# Side-chain replacements in a minibinder against a DUF3293 protein

The surface covered by the minibinder lay across a group of β-strands, an adjacent helix and nearby loops of a DUF3293 domain-containing protein from Xanthomonadales. The strands presented arginines beside small hydrophobic side chains, and the helix mixed charged and nonpolar residues. All structures and binding effects were predictions from computer-built interfaces, and none was measured.

Target sequence: MPSPSQLLDLYRETSYDVRLPGGTRSSLRIGKPVPEFLRLWGRRDWPLLFISACNPHSKQLSADDNHDRTRTLLSRLDRSRLRRLVGVGRLANQAWRETSFLVAGLSLESADRLAVEFGQNAIVVAVNPLSTRLRLYRNEWRTRIDNDADIMWTGR

Starting binder sequence: MRRDSNLSREEIAALEDEVKELLARYRARGGKFTEEEADADHDALDLLYEDLSLEDLDAFFRRVRR

The two are predicted to dock like this:
Amino acid sequence: MPSPSQLLDLYRETSYDVRLPGGTRSSLRIGKPVPEFLRLWGRRDWPLLFISACNPHSKQLSADDNHDRTRTLLSRLDRSRLRRLVGVGRLANQAWRETSFLVAGLSLESADRLAVEFGQNAIVVAVNPLSTRLRLYRNEWRTRIDNDADIMWTGR
Amino acid sequence: MRRDSNLSREEIAALEDEVKELLARYRARGGKFTEEEADADHDALDLLYEDLSLEDLDAFFRRVRR
Repeated sequence: MPSPSQLLDLYRETSYDVRLPGGTRSSLRIGKPVPEFLRLWGRRDWPLLFISACNPHSKQLSADDNHDRTRTLLSRLDRSRLRRLVGVGRLANQAWRETSFLVAGLSLESADRLAVEFGQNAIVVAVNPLSTRLRLYRNEWRTRIDNDADIMWTGR
Repeated sequence: MRRDSNLSREEIAALEDEVKELLARYRARGGKFTEEEADADHDALDLLYEDLSLEDLDAFFRRVRR
């Protein structure tokens, strides 16, 4: 099992890919600005959130279980009527890494409830176009990870 | 949620064959895609989660996993 520091390194190396209407490719990356096309796509509906239902607590589930979880997340997001795109979190040529969704305008409070419900260690968040950050739900990791401007902590 | 799929039965069958081939290549490479395969995979995911009804999506995954 990777340490918290090793998991953070993987999150930083991950490309959070989406396809925009019309086929243009774009990606979020931890510590980088939001690309212009994604900023325009999400226009005024901050935050932008990249969230998965797959592999809770970074434990690999079966493909069937991950599909069921992704389908459930899809239904929840569709009830909000917020704009969304299908996303893929991938590490260097691993496109099946995790099916995800990019969502514009879901409040952080609502996102936190979804992330905890689906057992996610983290989600990817941009509250403005200047920086993409990792929002972490594993507060016990605070003492095992150095201070980092790219991390948002959510608990006490 | 989509009540009716935006793809024909022929289009869904073709997508099924493509995804099965992508999964076979993925496994043969030890859990990796080339950049072209990753693009095709993402295109497939867009069709699956944007253009299929929930019923057709569930049936699709059931067929591909066999």

Initially, the binder's second helix ran over the strands, with Glu35, Asp39, Asp43 and Glu50 paired with target arginines. Its third helix lay against target His67 and Arg71. Each mutant was built from, and compared with, the best design so far, termed the reference. All replacements were in the binder.

## The loop before the second helix

Lys32Arg left predicted binding essentially unchanged. The lysine had only grazed target Asn93 and Gln94, whereas the arginine rested against Ala95. This exchange kept the positive charge and apparently mattered little at the rim of the interface.

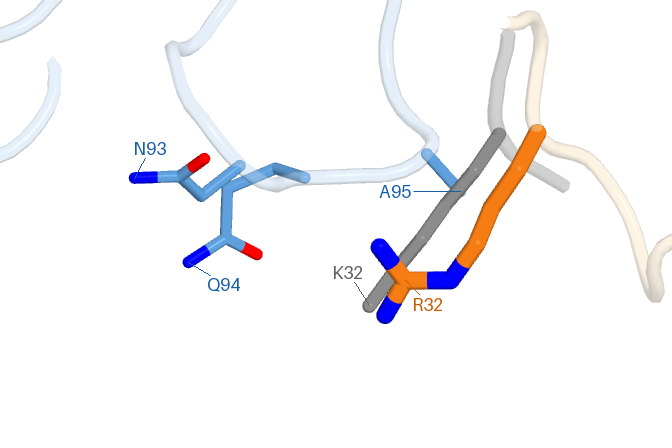
Lys32Arg near target Asn93, Gln94 and Ala95, with the old side chain gray, the new one orange and target residues blue. Dashes in these pictures mark polar contacts in a single prediction; some don't hold up in repeat predictions, and the text doesn't count them.

With Phe33Met, the modelled interaction became weaker. The ring had made marginal contact with target Ala95, and the more flexible methionine lay against Arg97. Binder Asp39 also lost its salt bridge to target Arg19, which may have outweighed the new packing.

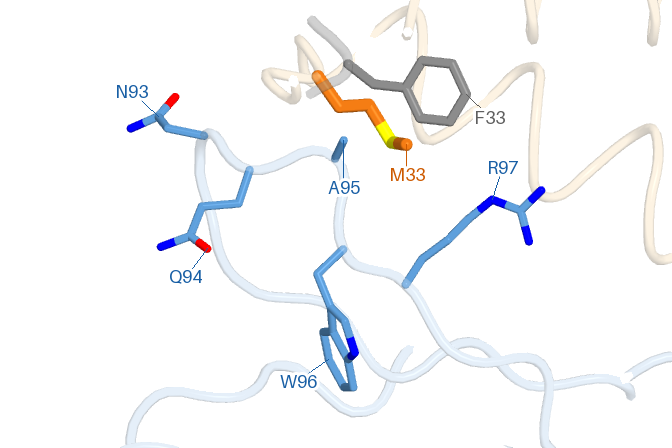
Phe33Met beside the target stretch from Asn93 to Arg97.

## The second and third helices

The Glu35Tyr/Glu50Tyr mutant underperformed in silico. The glutamates had formed salt bridges with target Arg90 and Arg84, respectively; Tyr35 instead met Asn93 and Gln94, while Tyr50 scarcely reached Pro21 and Val86. The binder shifted, bringing its Tyr26 and Arg27 to the target helix but separating its Asp39 from target Arg19 and Arg25. Removing acids from such a basic surface was a plausible cause.

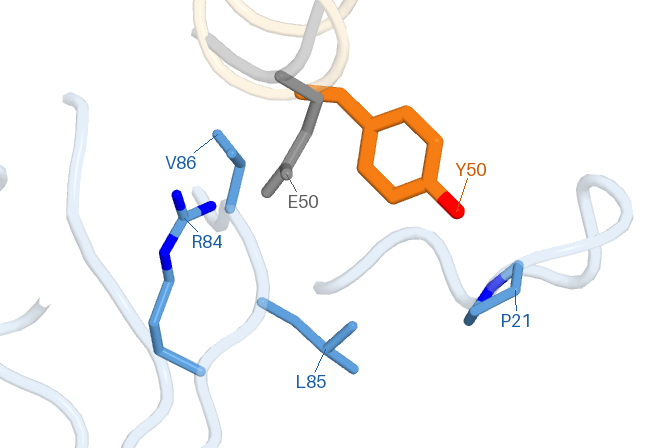
Glu50Tyr with target Pro21, Arg84, Leu85 and Val86.

His42Phe/Tyr49Pro was predicted to bind far worse, and the mutant could not be placed reliably. His42 had contacted target residues including Arg19 and Val88 and hydrogen-bonded to the Val86 backbone, while Tyr49 had covered Thr70, Thr99 and Phe101. Proline lacks a backbone amide hydrogen and may have disrupted the helix, although neither replacement was tested alone.

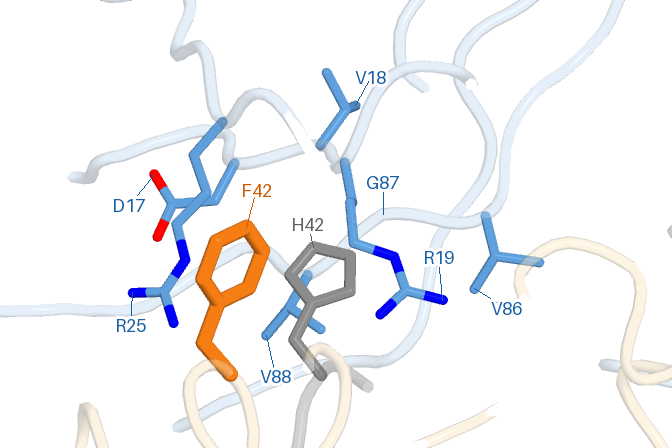
His42Phe among target Asp17, Val18, Arg19, Val86 and Val88.

For Asp41Arg/Glu50Pro, predicted binding was greatly reduced, with no dependable placement on the target. Asp41 had lacked a consistent partner, but Glu50 had engaged target Arg84 and Val86. A helical proline and a more positive charge near an arginine-rich surface were both possible liabilities.

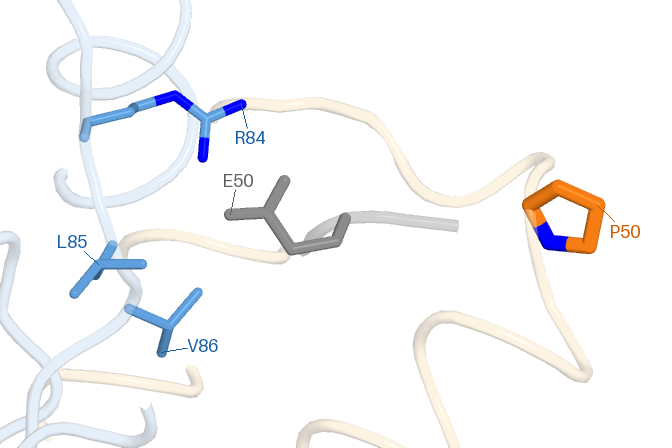
Glu50Pro overlaid on the earlier pose, beside target Arg84, Leu85 and Val86.

Leu54Asn/Phe61Tyr made no appreciable difference in silico. Asparagine largely gave up the leucine's packing against target Arg71, while tyrosine preserved the aromatic contact with His67. Additional contacts, from binder Glu35 and Ala38 to target Gln94 and from binder Tyr49 to target Leu74, may have compensated.

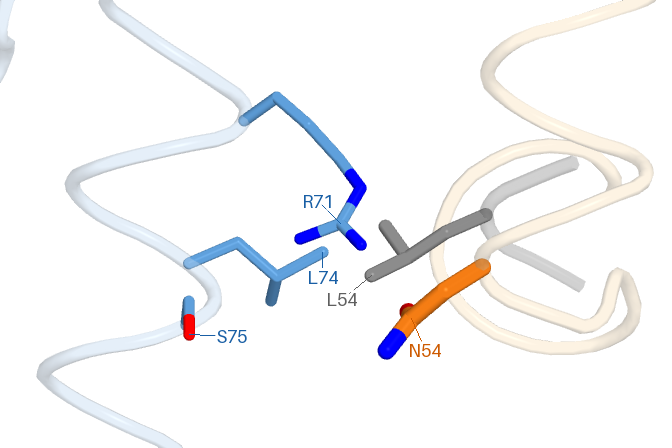
Leu54Asn facing target Arg71, Leu74 and Ser75.

Asp43Trp/Arg65Trp was computed to be unfavorable. Trp43 lay against target Arg19 in place of a salt bridge. Trp65, in the binder's tail, still touched target Ala63 but lacked the arginine's hydrogen bond to that backbone and its ion pair with Asp64. Binder Asp46 took over the pairing with Arg19, yet aromatic bulk seemed a poor substitute for the lost charges.

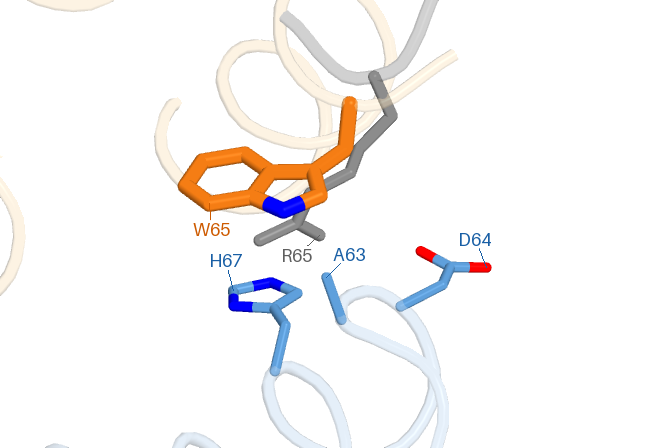
Arg65Trp next to target Ala63, Asp64 and His67.

The modelled interaction was much weaker with Ala38Met/Leu57Asp, and its geometry was uncertain. Ala38 had made no persistent contact, whereas Leu57 had leaned on target His67. Methionine may have crowded the interface, or aspartate may have put a charge where nonpolar packing was needed. The starting design remained the reference.

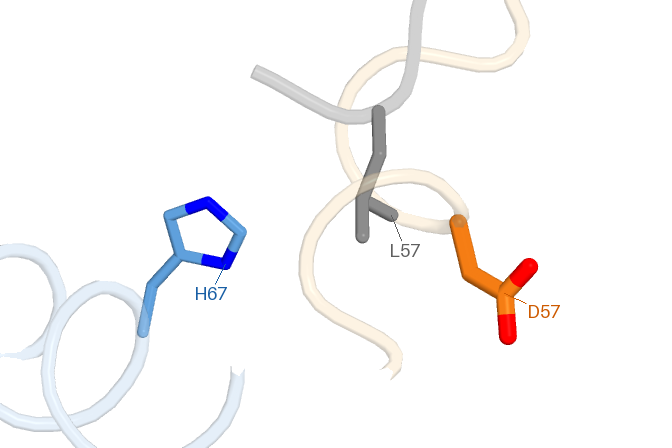
Leu57Asp superimposed on the earlier pose, with target His67.

His42Met improved predicted binding and became the reference. Methionine retained contact with target Asp17, Val18, Arg19 and Val88, though it lost the histidine's contact with Gly87 and hydrogen bond to the Val86 backbone. Binder Tyr49 gained packing against target Leu74 and Val86, and binder Met1 also reached Leu74. A flexible side chain may have let the helix settle more closely, making the hydrogen bond dispensable.

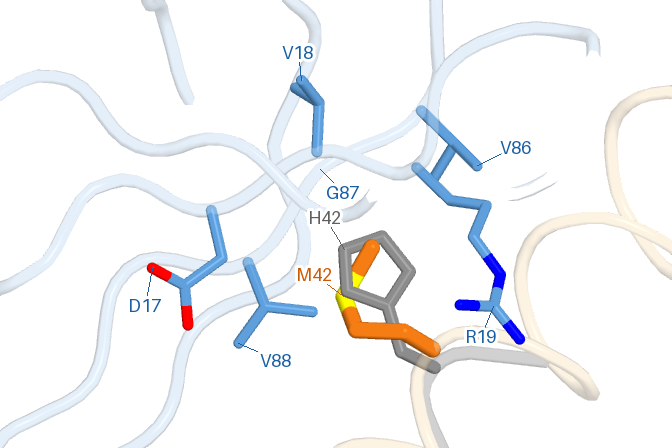
His42Met amid target Asp17, Val18, Arg19, Val86, Gly87 and Val88.

Asp46Ala/Phe61Glu outperformed that reference in silico, and both replacements were carried forward. Asp46 had only brushed target Arg19 and Val86, while alanine fitted against Arg19. Glu61 lay against target His67, as the phenylalanine had, and binder Glu50 lost a hydrogen bond to the target's Val86 backbone. Alanine favors helices and costs less to bury than an unpaired acid, but its contribution was not isolated.

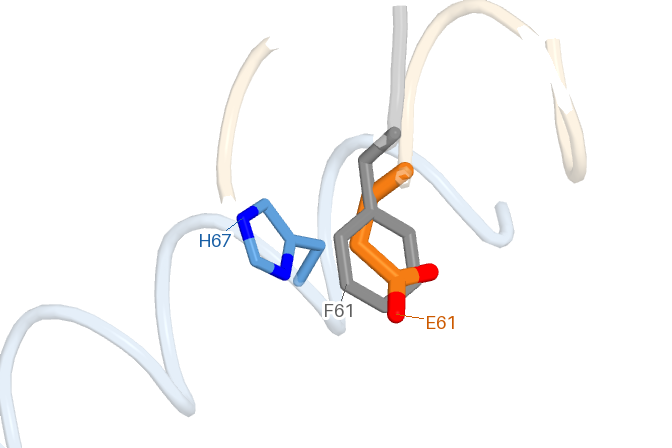
Phe61Glu alongside target His67.

Predicted binding was reduced by Glu35Asp. In the current reference, Glu35 formed a salt bridge with target Arg25, whereas aspartate found no lasting partner. Binder Tyr26 also parted from target Arg97. Since the charge was conserved, the loss probably reflected the shorter reach of aspartate.

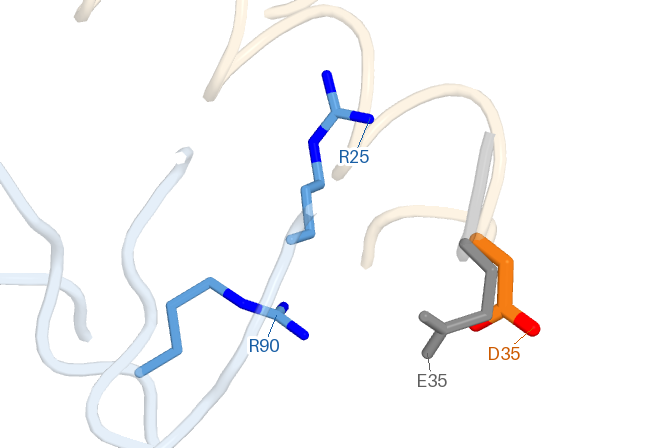
Glu35Asp with target Arg25 and Arg90.

Asp41Tyr/Glu61Phe was predicted to bind far better and was adopted as the reference. Asp41, by then paired with target Arg97, gave way to a ring lying against Ala63, and the restored Phe61 kept the contact with His67. The binder moved: its Tyr26 left target Arg97 to contact Ala63 and hydrogen-bond to that backbone, its Glu35 reached target Asn93, and its Met1 disengaged. Tyrosines gathered around the small alanine may have stabilized this pose, though the two replacements could not be credited separately.

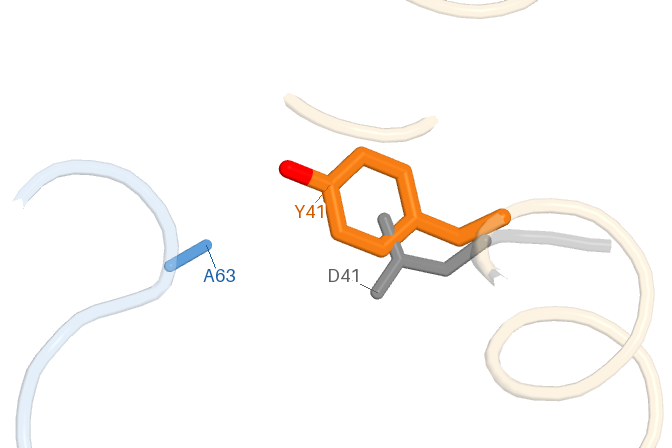
Asp41Tyr near target Ala63, with the old binder laid onto the new pose.

## Contacts along the target's helix and strands

Leu54Tyr weakened the modelled interaction. Tyrosine kept the leucine's contacts with target Arg71, Leu74 and Ser75 and added hydrogen bonds to Asp78 and the Leu74 backbone. Binder Glu50 also gained target Arg84 and Val86 as partners. However, binder Tyr26 and Tyr41 both left target Ala63, suggesting that the larger ring gained local contacts at the expense of the overall fit.

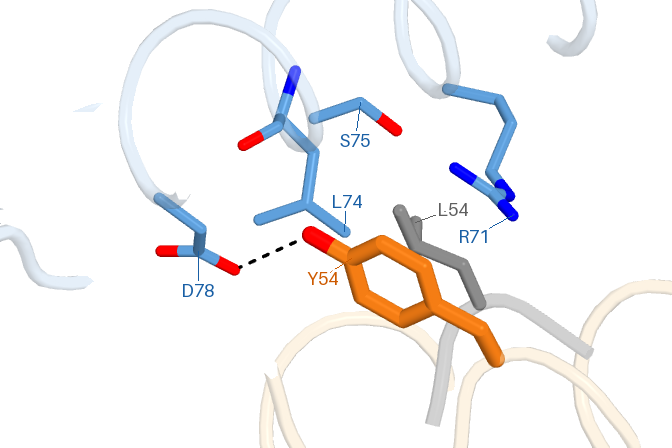
Leu54Tyr against target Arg71, Leu74, Ser75 and Asp78.

Glu35Gln/Tyr49Ser was computed to be highly unfavorable, yielding no trustworthy arrangement of the complex. Glu35 had lain along the target's Asn93–Ala95 loop, hydrogen-bonded to the Gln94 backbone. Tyr49 had hydrogen-bonded to target His67 and contacted Thr70, Leu74 and Thr99. Serine could not fill that space and was the likelier cause, although the lost charge at position 35 may have contributed.

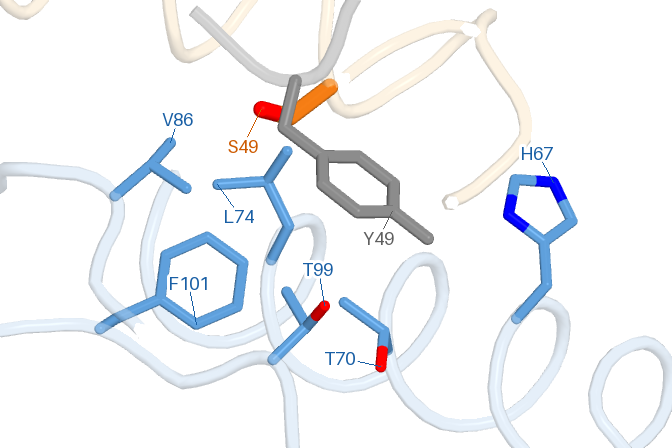
Tyr49Ser surrounded by target His67, Thr70, Leu74, Val86, Thr99 and Phe101.

The Glu50Gln/Arg65Lys mutant was predicted to bind worse. Glutamine exchanged a salt bridge with target Arg19 for packing and a backbone hydrogen bond at Val86. Lysine still touched target Asp64 and paired with Asp68, but lost the arginine's salt bridge and backbone hydrogen bond to Asp64. Either of these conservative replacements could have been responsible.

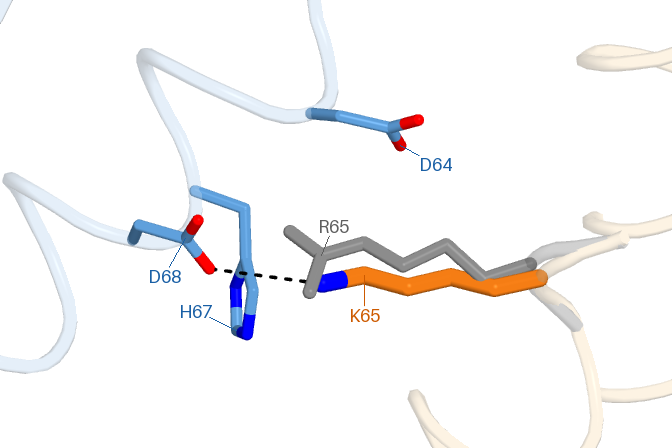
Arg65Lys opposite target Asp64, His67 and Asp68.

Met42Glu was neutral in silico and was not retained. In the shifted pose, methionine lay against target Val88, Arg97 and Thr99; glutamate did the same and added a hydrogen bond to Thr99. That bond may have offset the cost of partly burying a charge.

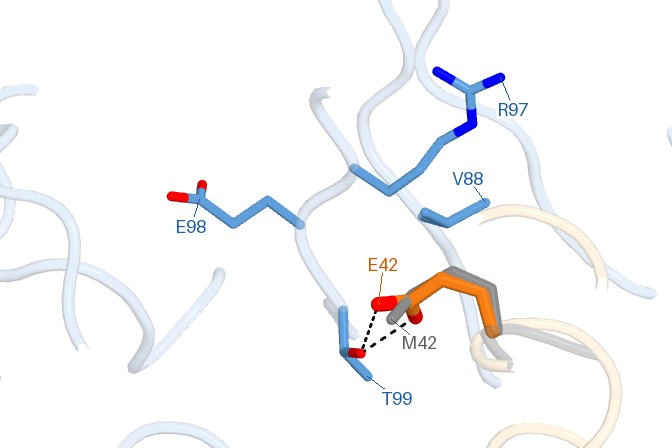
Met42Glu beside target Val88, Arg97, Glu98 and Thr99.

With Asp43Glu, predicted binding stayed about level, and aspartate was kept. The salt bridge moved from target Arg25 to Arg19. With both arginines within range, an acid of either length apparently sufficed.

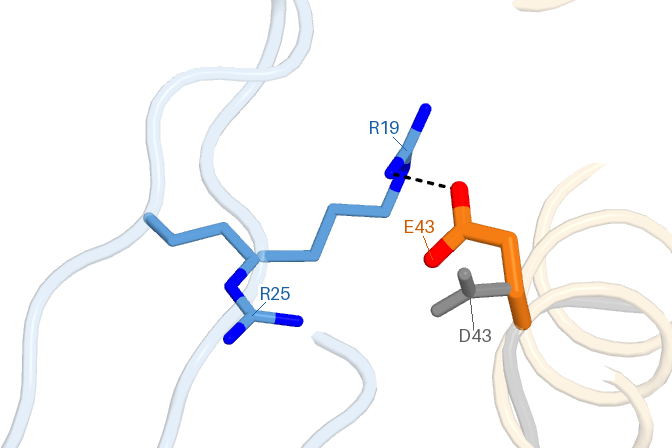
Asp43Glu near target Arg19 and Arg25.

Arg65Leu markedly underperformed in silico. Leucine touched target Ala63 and Asp64 but could reproduce neither the salt bridges to Asp64 and Asp68 nor the hydrogen bond to the Asp64 backbone. Binder Tyr26 also lost target Ala63, and binder Glu35 lost target Ala95. This single replacement suggested that the arginine helped anchor the whole pose.

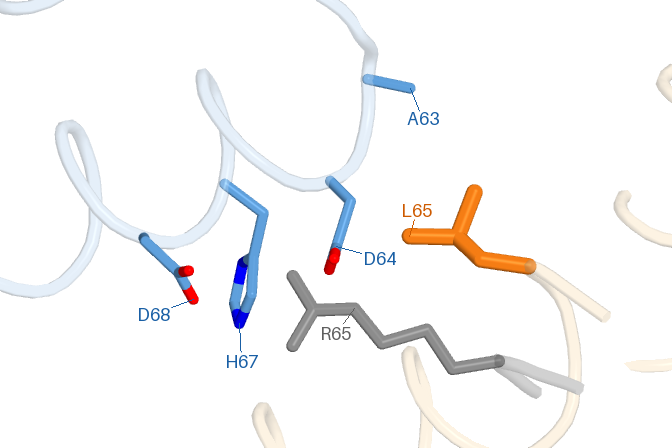
Arg65Leu with target Ala63, Asp64, His67 and Asp68.

Leu45Phe made the modelled interaction much weaker. Leucine had been in only slight contact with target Thr99, whereas phenylalanine pressed against His67. Binder Tyr41 lost its packing at target Ala63, binder Tyr26 its hydrogen bond there, and binder Glu35 its contact with target Ala95. The ring may have acted as a wedge between the proteins.

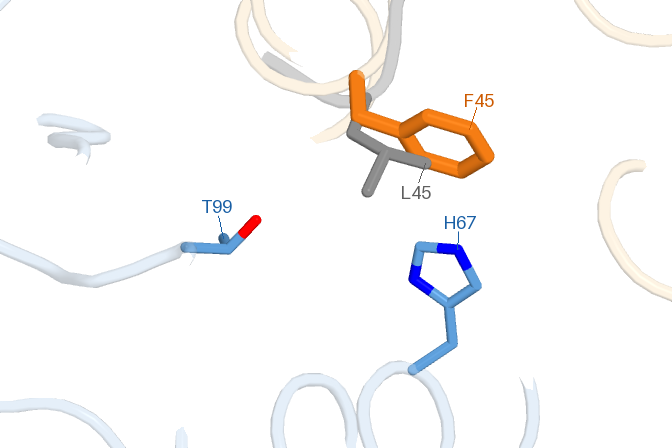
Leu45Phe with target His67 and Thr99.

## Requirements of the target surface

The best design was the reference established by Asp41Tyr/Glu61Phe, which differed from the start by Asp41Tyr/His42Met/Asp46Ala. It was predicted to bind far better than the starting design, and its interface was modelled with confidence.

Final binder sequence: MRRDSNLSREEIAALEDEVKELLARYRARGGKFTEEEADAYMDALALLYEDLSLEDLDAFFRRVRR

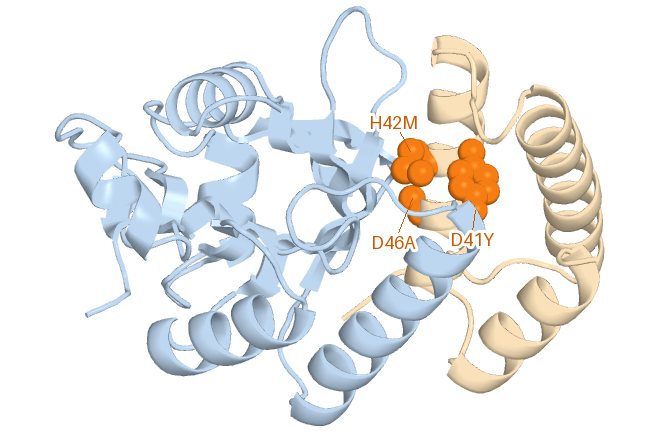
The final complex, with the target pale blue, the binder pale orange and side chains that differ from the start as orange spheres.

Along the target helix, the predictions favored binder tyrosines at 26 and 41 around Ala63, and an arginine at 65 to engage Asp64 and Asp68. Binder Tyr49 spanned the target's helix and strands, while Leu57 and Phe61 covered target His67, Leu54 lay against target Leu74, and Asp58 paired with target Arg71. Several of these positions were never varied alone, so their importance was inferred partly from their contacts.

Over the strands, the favored design placed acids at binder positions 39, 43 and 50 opposite target arginines, a small residue at 46, and a glutamate at 35 beside the target's Asn93–Ala95 loop. Position 42 accepted a flexible methionine or glutamate, and position 43 either acid.

The predictions argued against larger rings at binder positions 45 and 54, a shorter acid at 35 and loss of the arginine at 65. Less directly, they disfavored proline in the second helix, a small residue at 49 and an acid at 57. Additional local contacts were not favored when they came at the cost of the binder's hold around target Ala63.